# A minibinder against a trehalase-like N-terminal domain

A tyrosine sits midway along a strand of the target, among aromatic and aliphatic side chains that give this site its hydrophobic character. The target is a trehalase-like N-terminal domain-containing protein from Bacteroidales, and the binder is a 63-residue miniprotein. All structures here are modeled, and the effects on binding are computed estimates that no experiment has tested.

Target sequence: MDNLDYGVVGNCKTAALISKEGSIDWLCFPVFDSPSVFSKLLDNDKGGSFSFIVSDGYRITQNYFKETNILGTRFASDEGVFEVLDFMPRYKTREDEYYIPSEIYRYVRLIEGKPRFRINYTPVMCII

Starting binder: MKIEIDNFSAAYILIVDENGDLHVFIIISKKSLKLGINGKKLSPKKQKEIKKTIEKFLEEIER

That tyrosine is the target's Y105. The binder's second strand pairs with the strand that carries it, making backbone hydrogen bonds to target S102, I104, R106 and V108. Its first strand pairs with target F117, I119 and Y121, and its helix covers target I70, F87, Y91, Y105 and Y107. Each round is compared with the working design, the best so far.

## Round 1: I13V/I15L/D17N/T53I

I13V/I15L/D17N/T53I is predicted to leave binding about the same. The binder's three strand positions keep their backbone bonds. V13 loses target F52, L15 trades target F50 for F38 and Y121, and binder I53 gives up the hydrogen bond to target Y91 while reaching F87. These exchanges may simply balance, and the starting design stays.

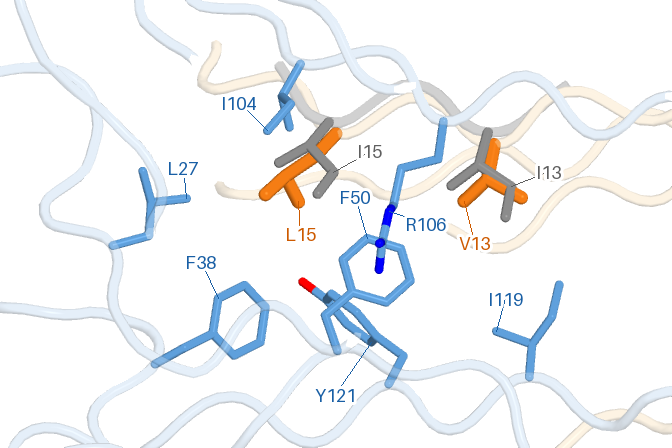
I15L and I13V near target F38, F50, I104 and Y121, with old side chains gray, new ones orange and target residues blue. In every panel, a dashed line is a polar contact in that particular model; a bond that most other predictions lack is treated as absent in the text.

## Round 2: I50V

The predicted effect of I50V is neutral. Valine is one carbon shorter but still meets target Y105, so a smaller branched side chain seems sufficient at this helix position. Nearby contacts rearrange, and binder T53 loses its hydrogen bond to target Y91.

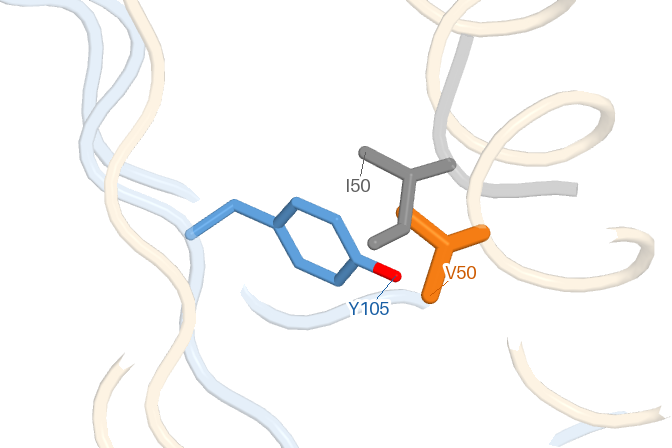
I50V beside target Y105.

## Round 3: F8Y

F8Y brings no clear predicted change. The binder's loop phenylalanine lies among target F82, V108, L110, P115 and F117, whereas tyrosine only grazes V108, and binder I5 loses its backbone bond to target F117. A hydroxyl may fit this oily pocket poorly, but the contacts do not explain why losing it costs so little.

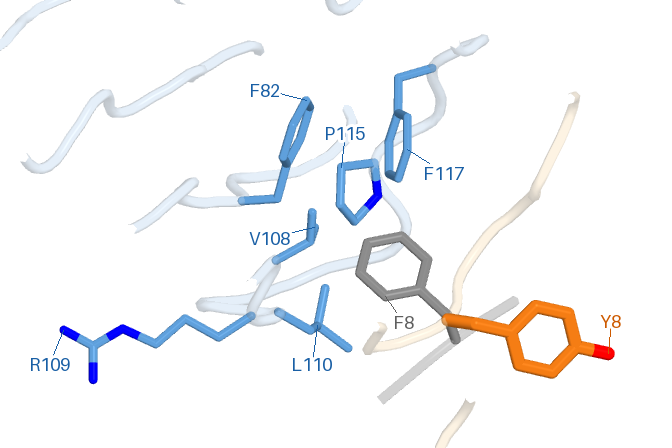
F8Y with target F82, V108, L110, P115 and F117.

## Round 4: T53N

With T53N, predicted binding holds steady. Asparagine stays against target P89 and Y91 but loses Y105 and the hydrogen bond to Y91. That bond again looks dispensable.

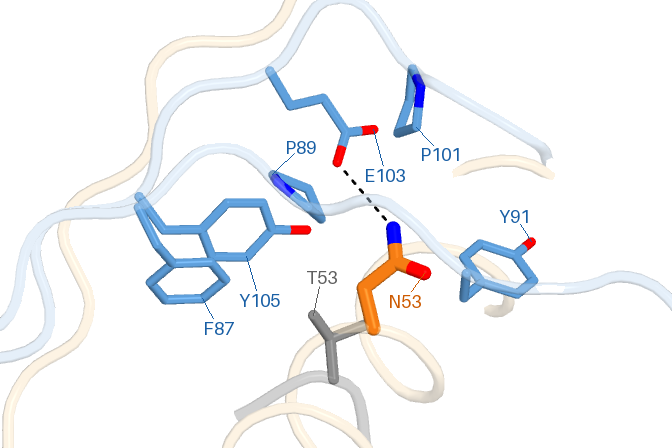
T53N with target P89, Y91 and Y105.

## Round 5: F8L/Y12R/I61V

F8L/Y12R/I61V is predicted to weaken binding. The binder can no longer be placed reliably, so only the old contacts can guide us. Leucine removes the ring from the target's F82 pocket, arginine puts a charge where tyrosine met target Y107, and valine shortens the reach toward target F65 and I70. Any of these could contribute, and the variant is dropped.

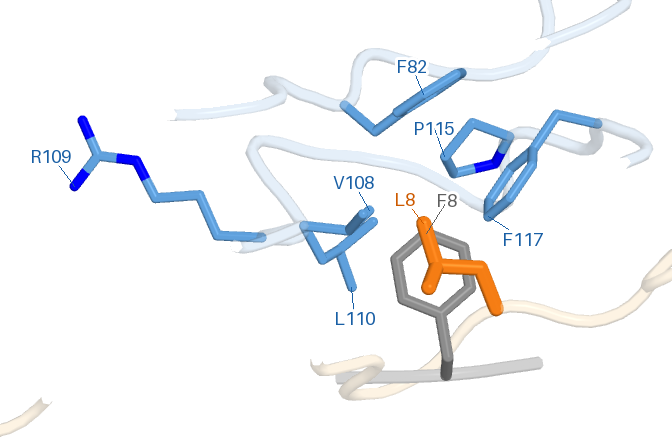
F8L with target F82, L110, P115 and F117.

## Round 6: K2Y

K2Y is neutral in the prediction. Like lysine, tyrosine lies against the target's I53 and N120, and it also reaches R118. The added ring contact apparently buys little at this end of the first strand.

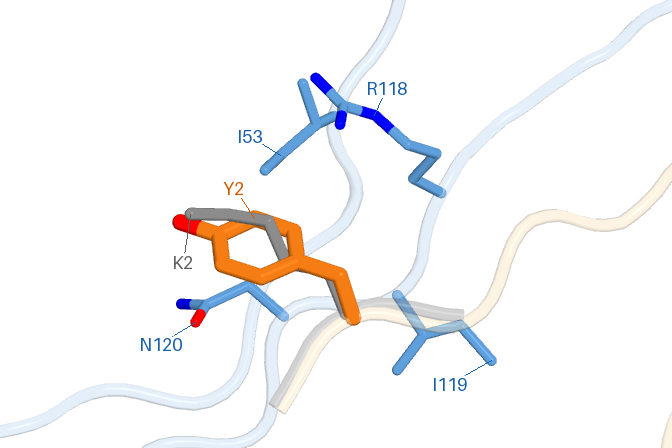
K2Y with target I53, R118 and N120.

## Round 7: M1W/I5L/I15M/K46H

For M1W/I5L/I15M/K46H, the predicted effect is negative, and the model settles on no dependable arrangement. Binder I5 and I15 are branched residues that favor strands and sit against target F117 and I104, respectively. Replacing them might loosen the pairing, while histidine probably cannot keep the salt bridge from binder K46 to target E103. The causes cannot be separated.

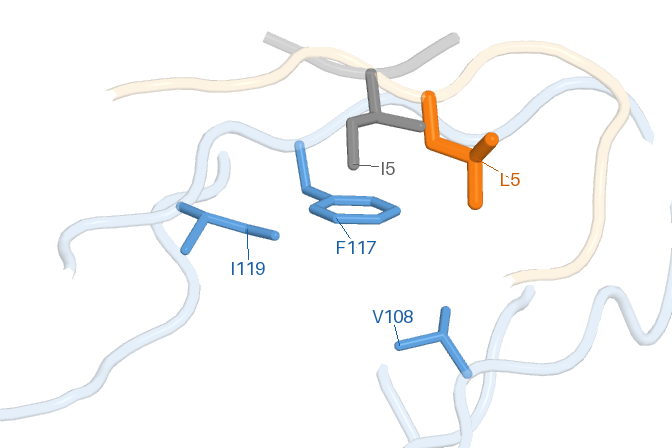
I5L with target V108, F117 and I119.

## Round 8: K46Y/I54P/F57E

K46Y/I54P/F57E gives a predicted loss, with the binder's placement uncertain. Each substitution has a plausible cost. Tyrosine removes the charge facing target E103, proline disrupts the helix where it covers target Y105 and Y107, and glutamate replaces the ring against hydrophobic target I70, F87 and P89.

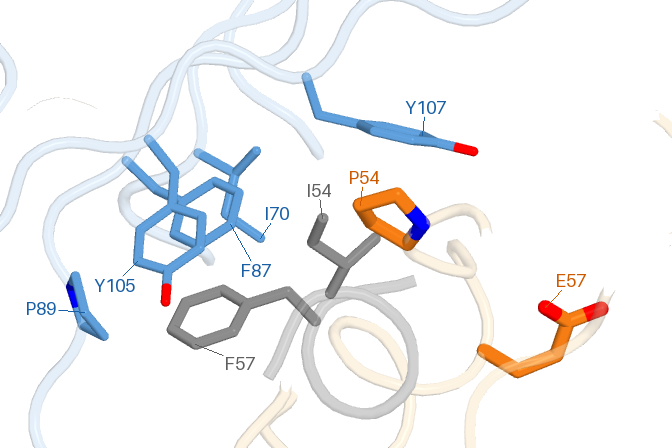
F57E and I54P, laid onto the earlier design's pose, with target I70, F87, P89, Y105 and Y107.

## Round 9: Y12M/I13Q/V24M/T53F

Y12M/I13Q/V24M/T53F is also predicted to weaken binding, and it yields no trustworthy complex. Glutamine brings a polar amide to the spot where binder I13 met target F50 and F52. The larger side chains at binder positions 24 and 53 might also crowd the interface, though none of this is tested separately.

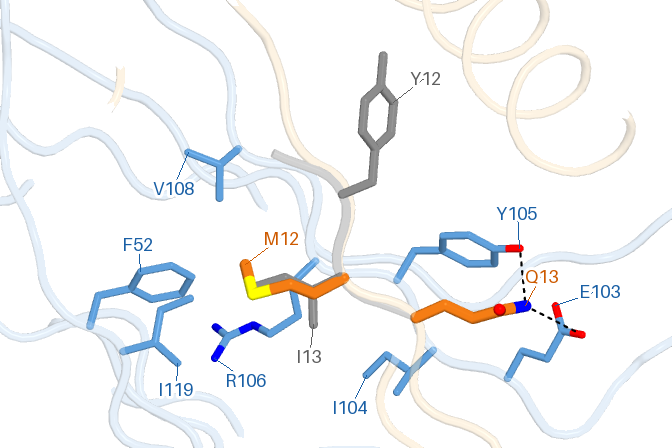
Y12M and I13Q with target F52, Y105, R106 and V108.

## Round 10: M1K/I3V/K46V/T53N

The result for M1K/I3V/K46V/T53N is a predicted loss, again without a well-defined pose. T53N was tolerated alone, so suspicion falls on the other substitutions or the combination. They alter the strand paired with target I119 and Y121 and remove the salt bridge to target E103. The starting sequence remains the working design.

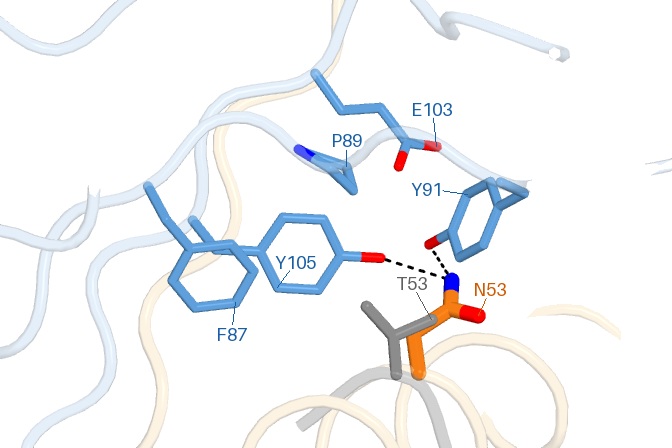
T53N with target F87, P89, Y91 and Y105.

## Round 11: E18K/I50V/T53I/I54T

E18K/I50V/T53I/I54T is predicted to strengthen binding and becomes the working design. On the binder's helix, V50 keeps target Y105, I53 presents a nonpolar surface to target Y91 and Y105, and T54 retains only target Y107. Binder K18 has no stable contact, while L22 gains target Y121. The helix may sit better on the tyrosines, but I50V alone and an earlier set containing T53I were neutral, and no single substitution can be credited.

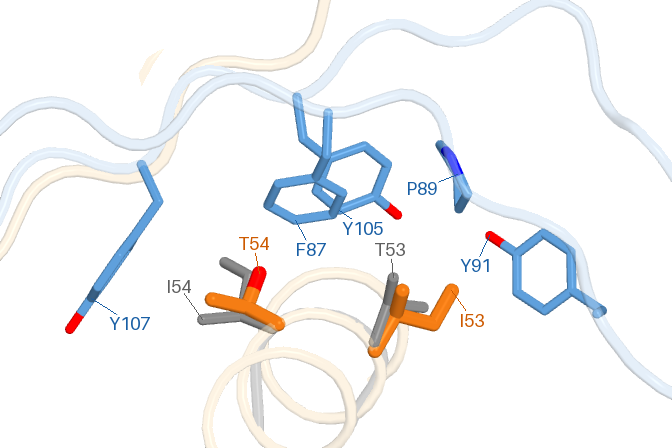
T53I and I54T with target Y91, Y105 and Y107.

## Round 12: A11P

A11P produces a predicted gain and is carried forward. Alanine made a backbone hydrogen bond to target V108; proline, which has no amide hydrogen, instead rests against target Y107 and R109. The pose shifts, binder Y12 takes over the V108 bond, and binder S9 loses its bond to target L110.

In effect the second strand slips by one residue, turning binder I13 and I15 toward target Y105. Proline probably disfavors the old register and stiffens the loop leading into the new one.

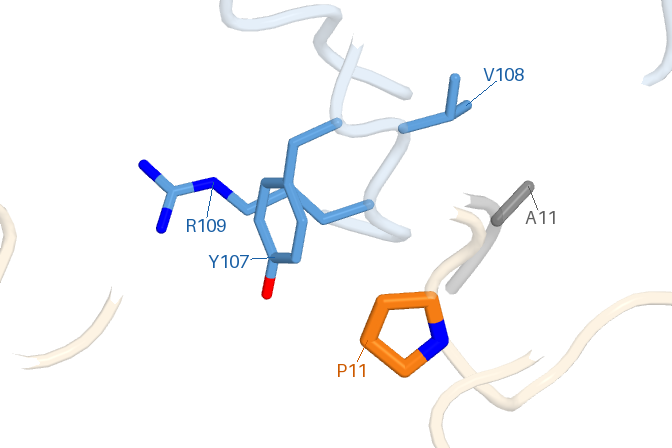
A11P with target Y107, V108 and R109.

## Round 13: M1W/I13F/E60N

The predicted effect of M1W/I13F/E60N is negative, so it is set aside. Binder W1 preserves the interactions with target Y121, F13 adds target F87 to Y105 and Y107, and N60 nearly loses target I70. The larger ring may crowd the space beside the helix, but the contacts offer no clear explanation.

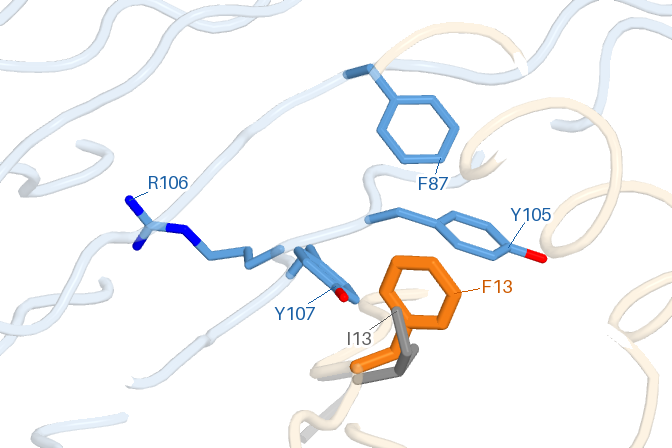
I13F with target F87, Y105 and Y107.

## Round 14: A10D/H23Y/S32L

A10D/H23Y/S32L is predicted to strengthen binding, and all three substitutions enter the working design. None of these binder positions, in the loop and the third and fourth strands, touches the target consistently before or after. An effect on the binder's own fold is possible, but the interface does not account for the gain.

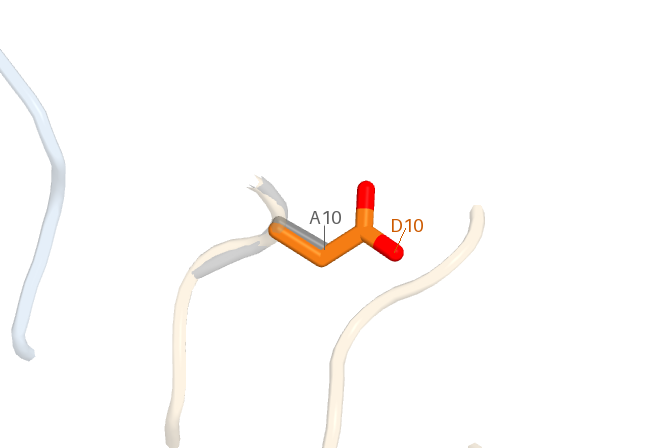
A10D, with no target residue close enough to be drawn.

## Round 15: I15L

I15L leaves the prediction essentially unchanged. In the shifted register this position faces target E103 and Y105, and leucine meets both just as isoleucine does. Neighboring binder L14 picks up target I119 without evident benefit, and isoleucine stays.

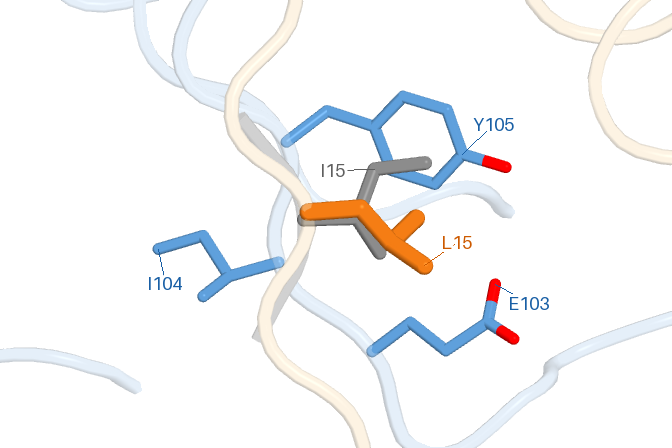
I15L with target E103, I104 and Y105.

## Round 16: I15L/S29G/G36Y

Together, I15L/S29G/G36Y has a neutral predicted effect. Binder L15 behaves as before, and positions 29 and 36 make no lasting contact with the target. A potentially repulsive approach between binder E49 and target E103 disappears, to no apparent advantage.

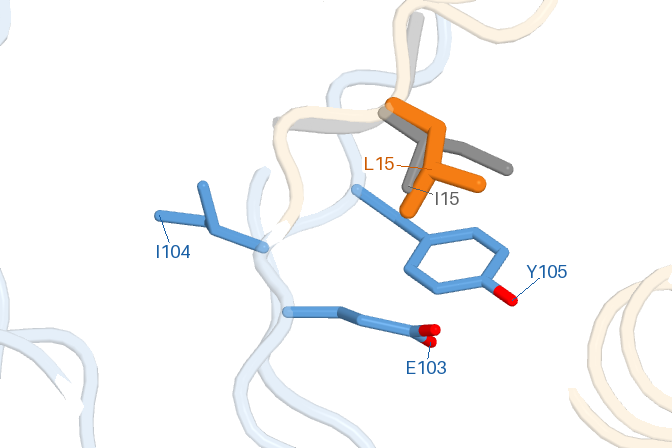
I15L, from the combined variant, with target E103 and Y105.

## Round 17: I3G/I5V/F8Y/D17F

I3G/I5V/F8Y/D17F causes a large predicted loss and is discarded. Binder F17 nestles among target L27, F29, V37, F38 and Y121 and bonds to the backbone of I104. The pose shifts again, with binder I13 now paired to target V108. Meanwhile, binder positions 3, 5 and 8 disengage, and M1 loses target Y121.

Glycine may destabilize the first strand, or the new phenylalanine may pull the second out of register. Either way, a well-surrounded ring does not appear to compensate for the lost pairing.

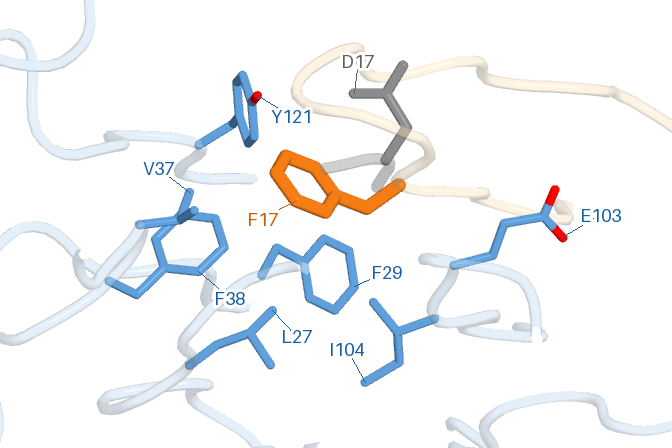
D17F with target L27, F29, V37, F38, I104 and Y121.

## Round 18: G36Y

On its own, G36Y makes no appreciable predicted difference. Neither glycine nor tyrosine at this fourth-strand position engages the target, so the ring adds nothing to the interface.

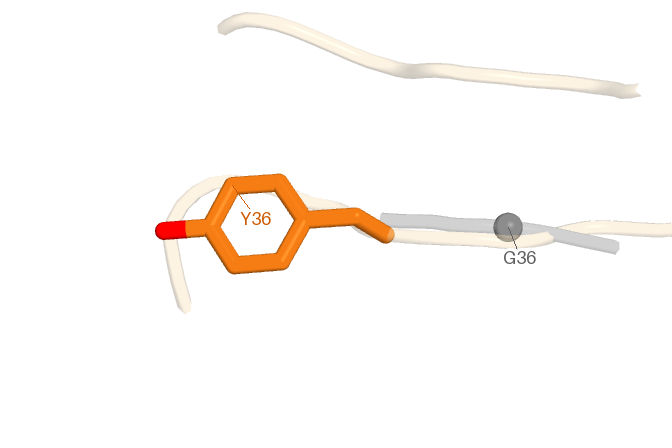
G36Y, with no target residue near enough to be shown.

## Round 19: I28V

Predicted binding is about level with I28V. This third-strand position has no persistent target contact with either side chain. Elsewhere, binder K18 gains contact with target S102 and E49 leaves target Y99, and the working design is retained.

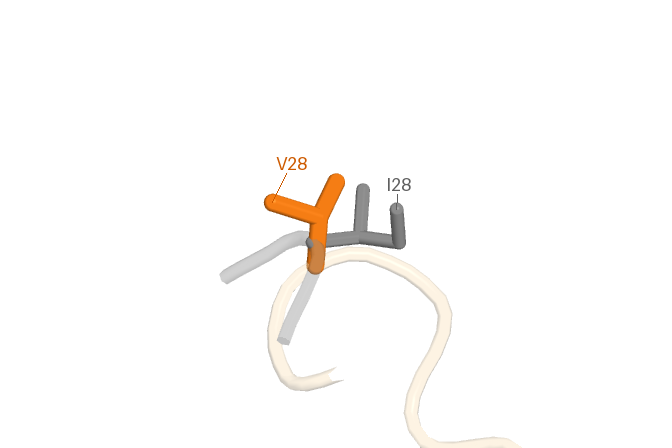
I28V, with no target residue within drawing range.

## What the target wants

The best design is the one from round 14, carrying A10D/A11P/E18K/H23Y/S32L/I50V/T53I/I54T. Its modeled interface is confident, and its predicted binding is far stronger than that of the start.

Final binder: MKIEIDNFSDPYILIVDKNGDLYVFIIISKKLLKLGINGKKLSPKKQKEVKKITEKFLEEIER

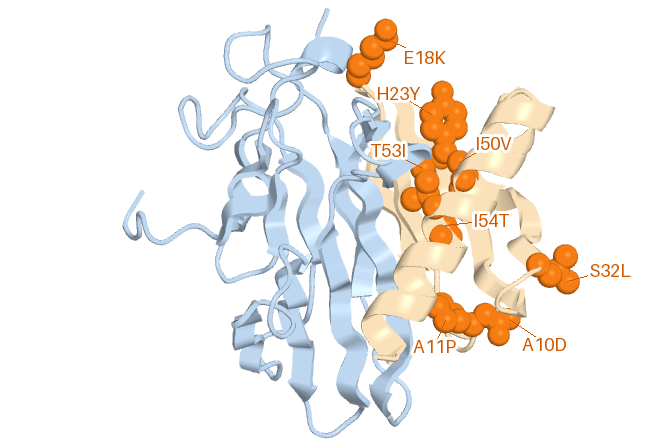
The whole final complex, with the target pale blue, the binder pale orange and side chains that differ from the start as orange spheres.

The predictions favor a binder that pairs with two target strands. Binder M1 and I3 bond to the backbone of target Y121 and I119, while binder Y12, L14, V16 and K18 bond to target V108, R106, I104 and S102. Proline at position 11, the only substitution to give a predicted gain alone, seems to set this register.

Around that backbone, the models favor hydrophobic side chains. Aliphatic residues at binder positions 14, 16 and 22 cover target F50, and those at 13 and 15 face target Y105, with isoleucine or leucine serving at 15. Binder F8 fills the pocket by target F82 and F117, although its loss was tolerated in the starting pose. On the helix, binder I53, F57, L58 and I61 cover the surface around target F87, Y105 and Y107, and binder K46 supplies a positive charge for target E103. Every variant lacking that lysine has weaker predicted binding, though each carries other changes.

The risks likewise come from combined substitutions and remain inferences. The predictions argue against glycine in the first strand, proline within the helix, polar or charged residues on the hydrophobic patches, and bulky rings at binder positions 13 and 17, where added contacts accompany a predicted loss.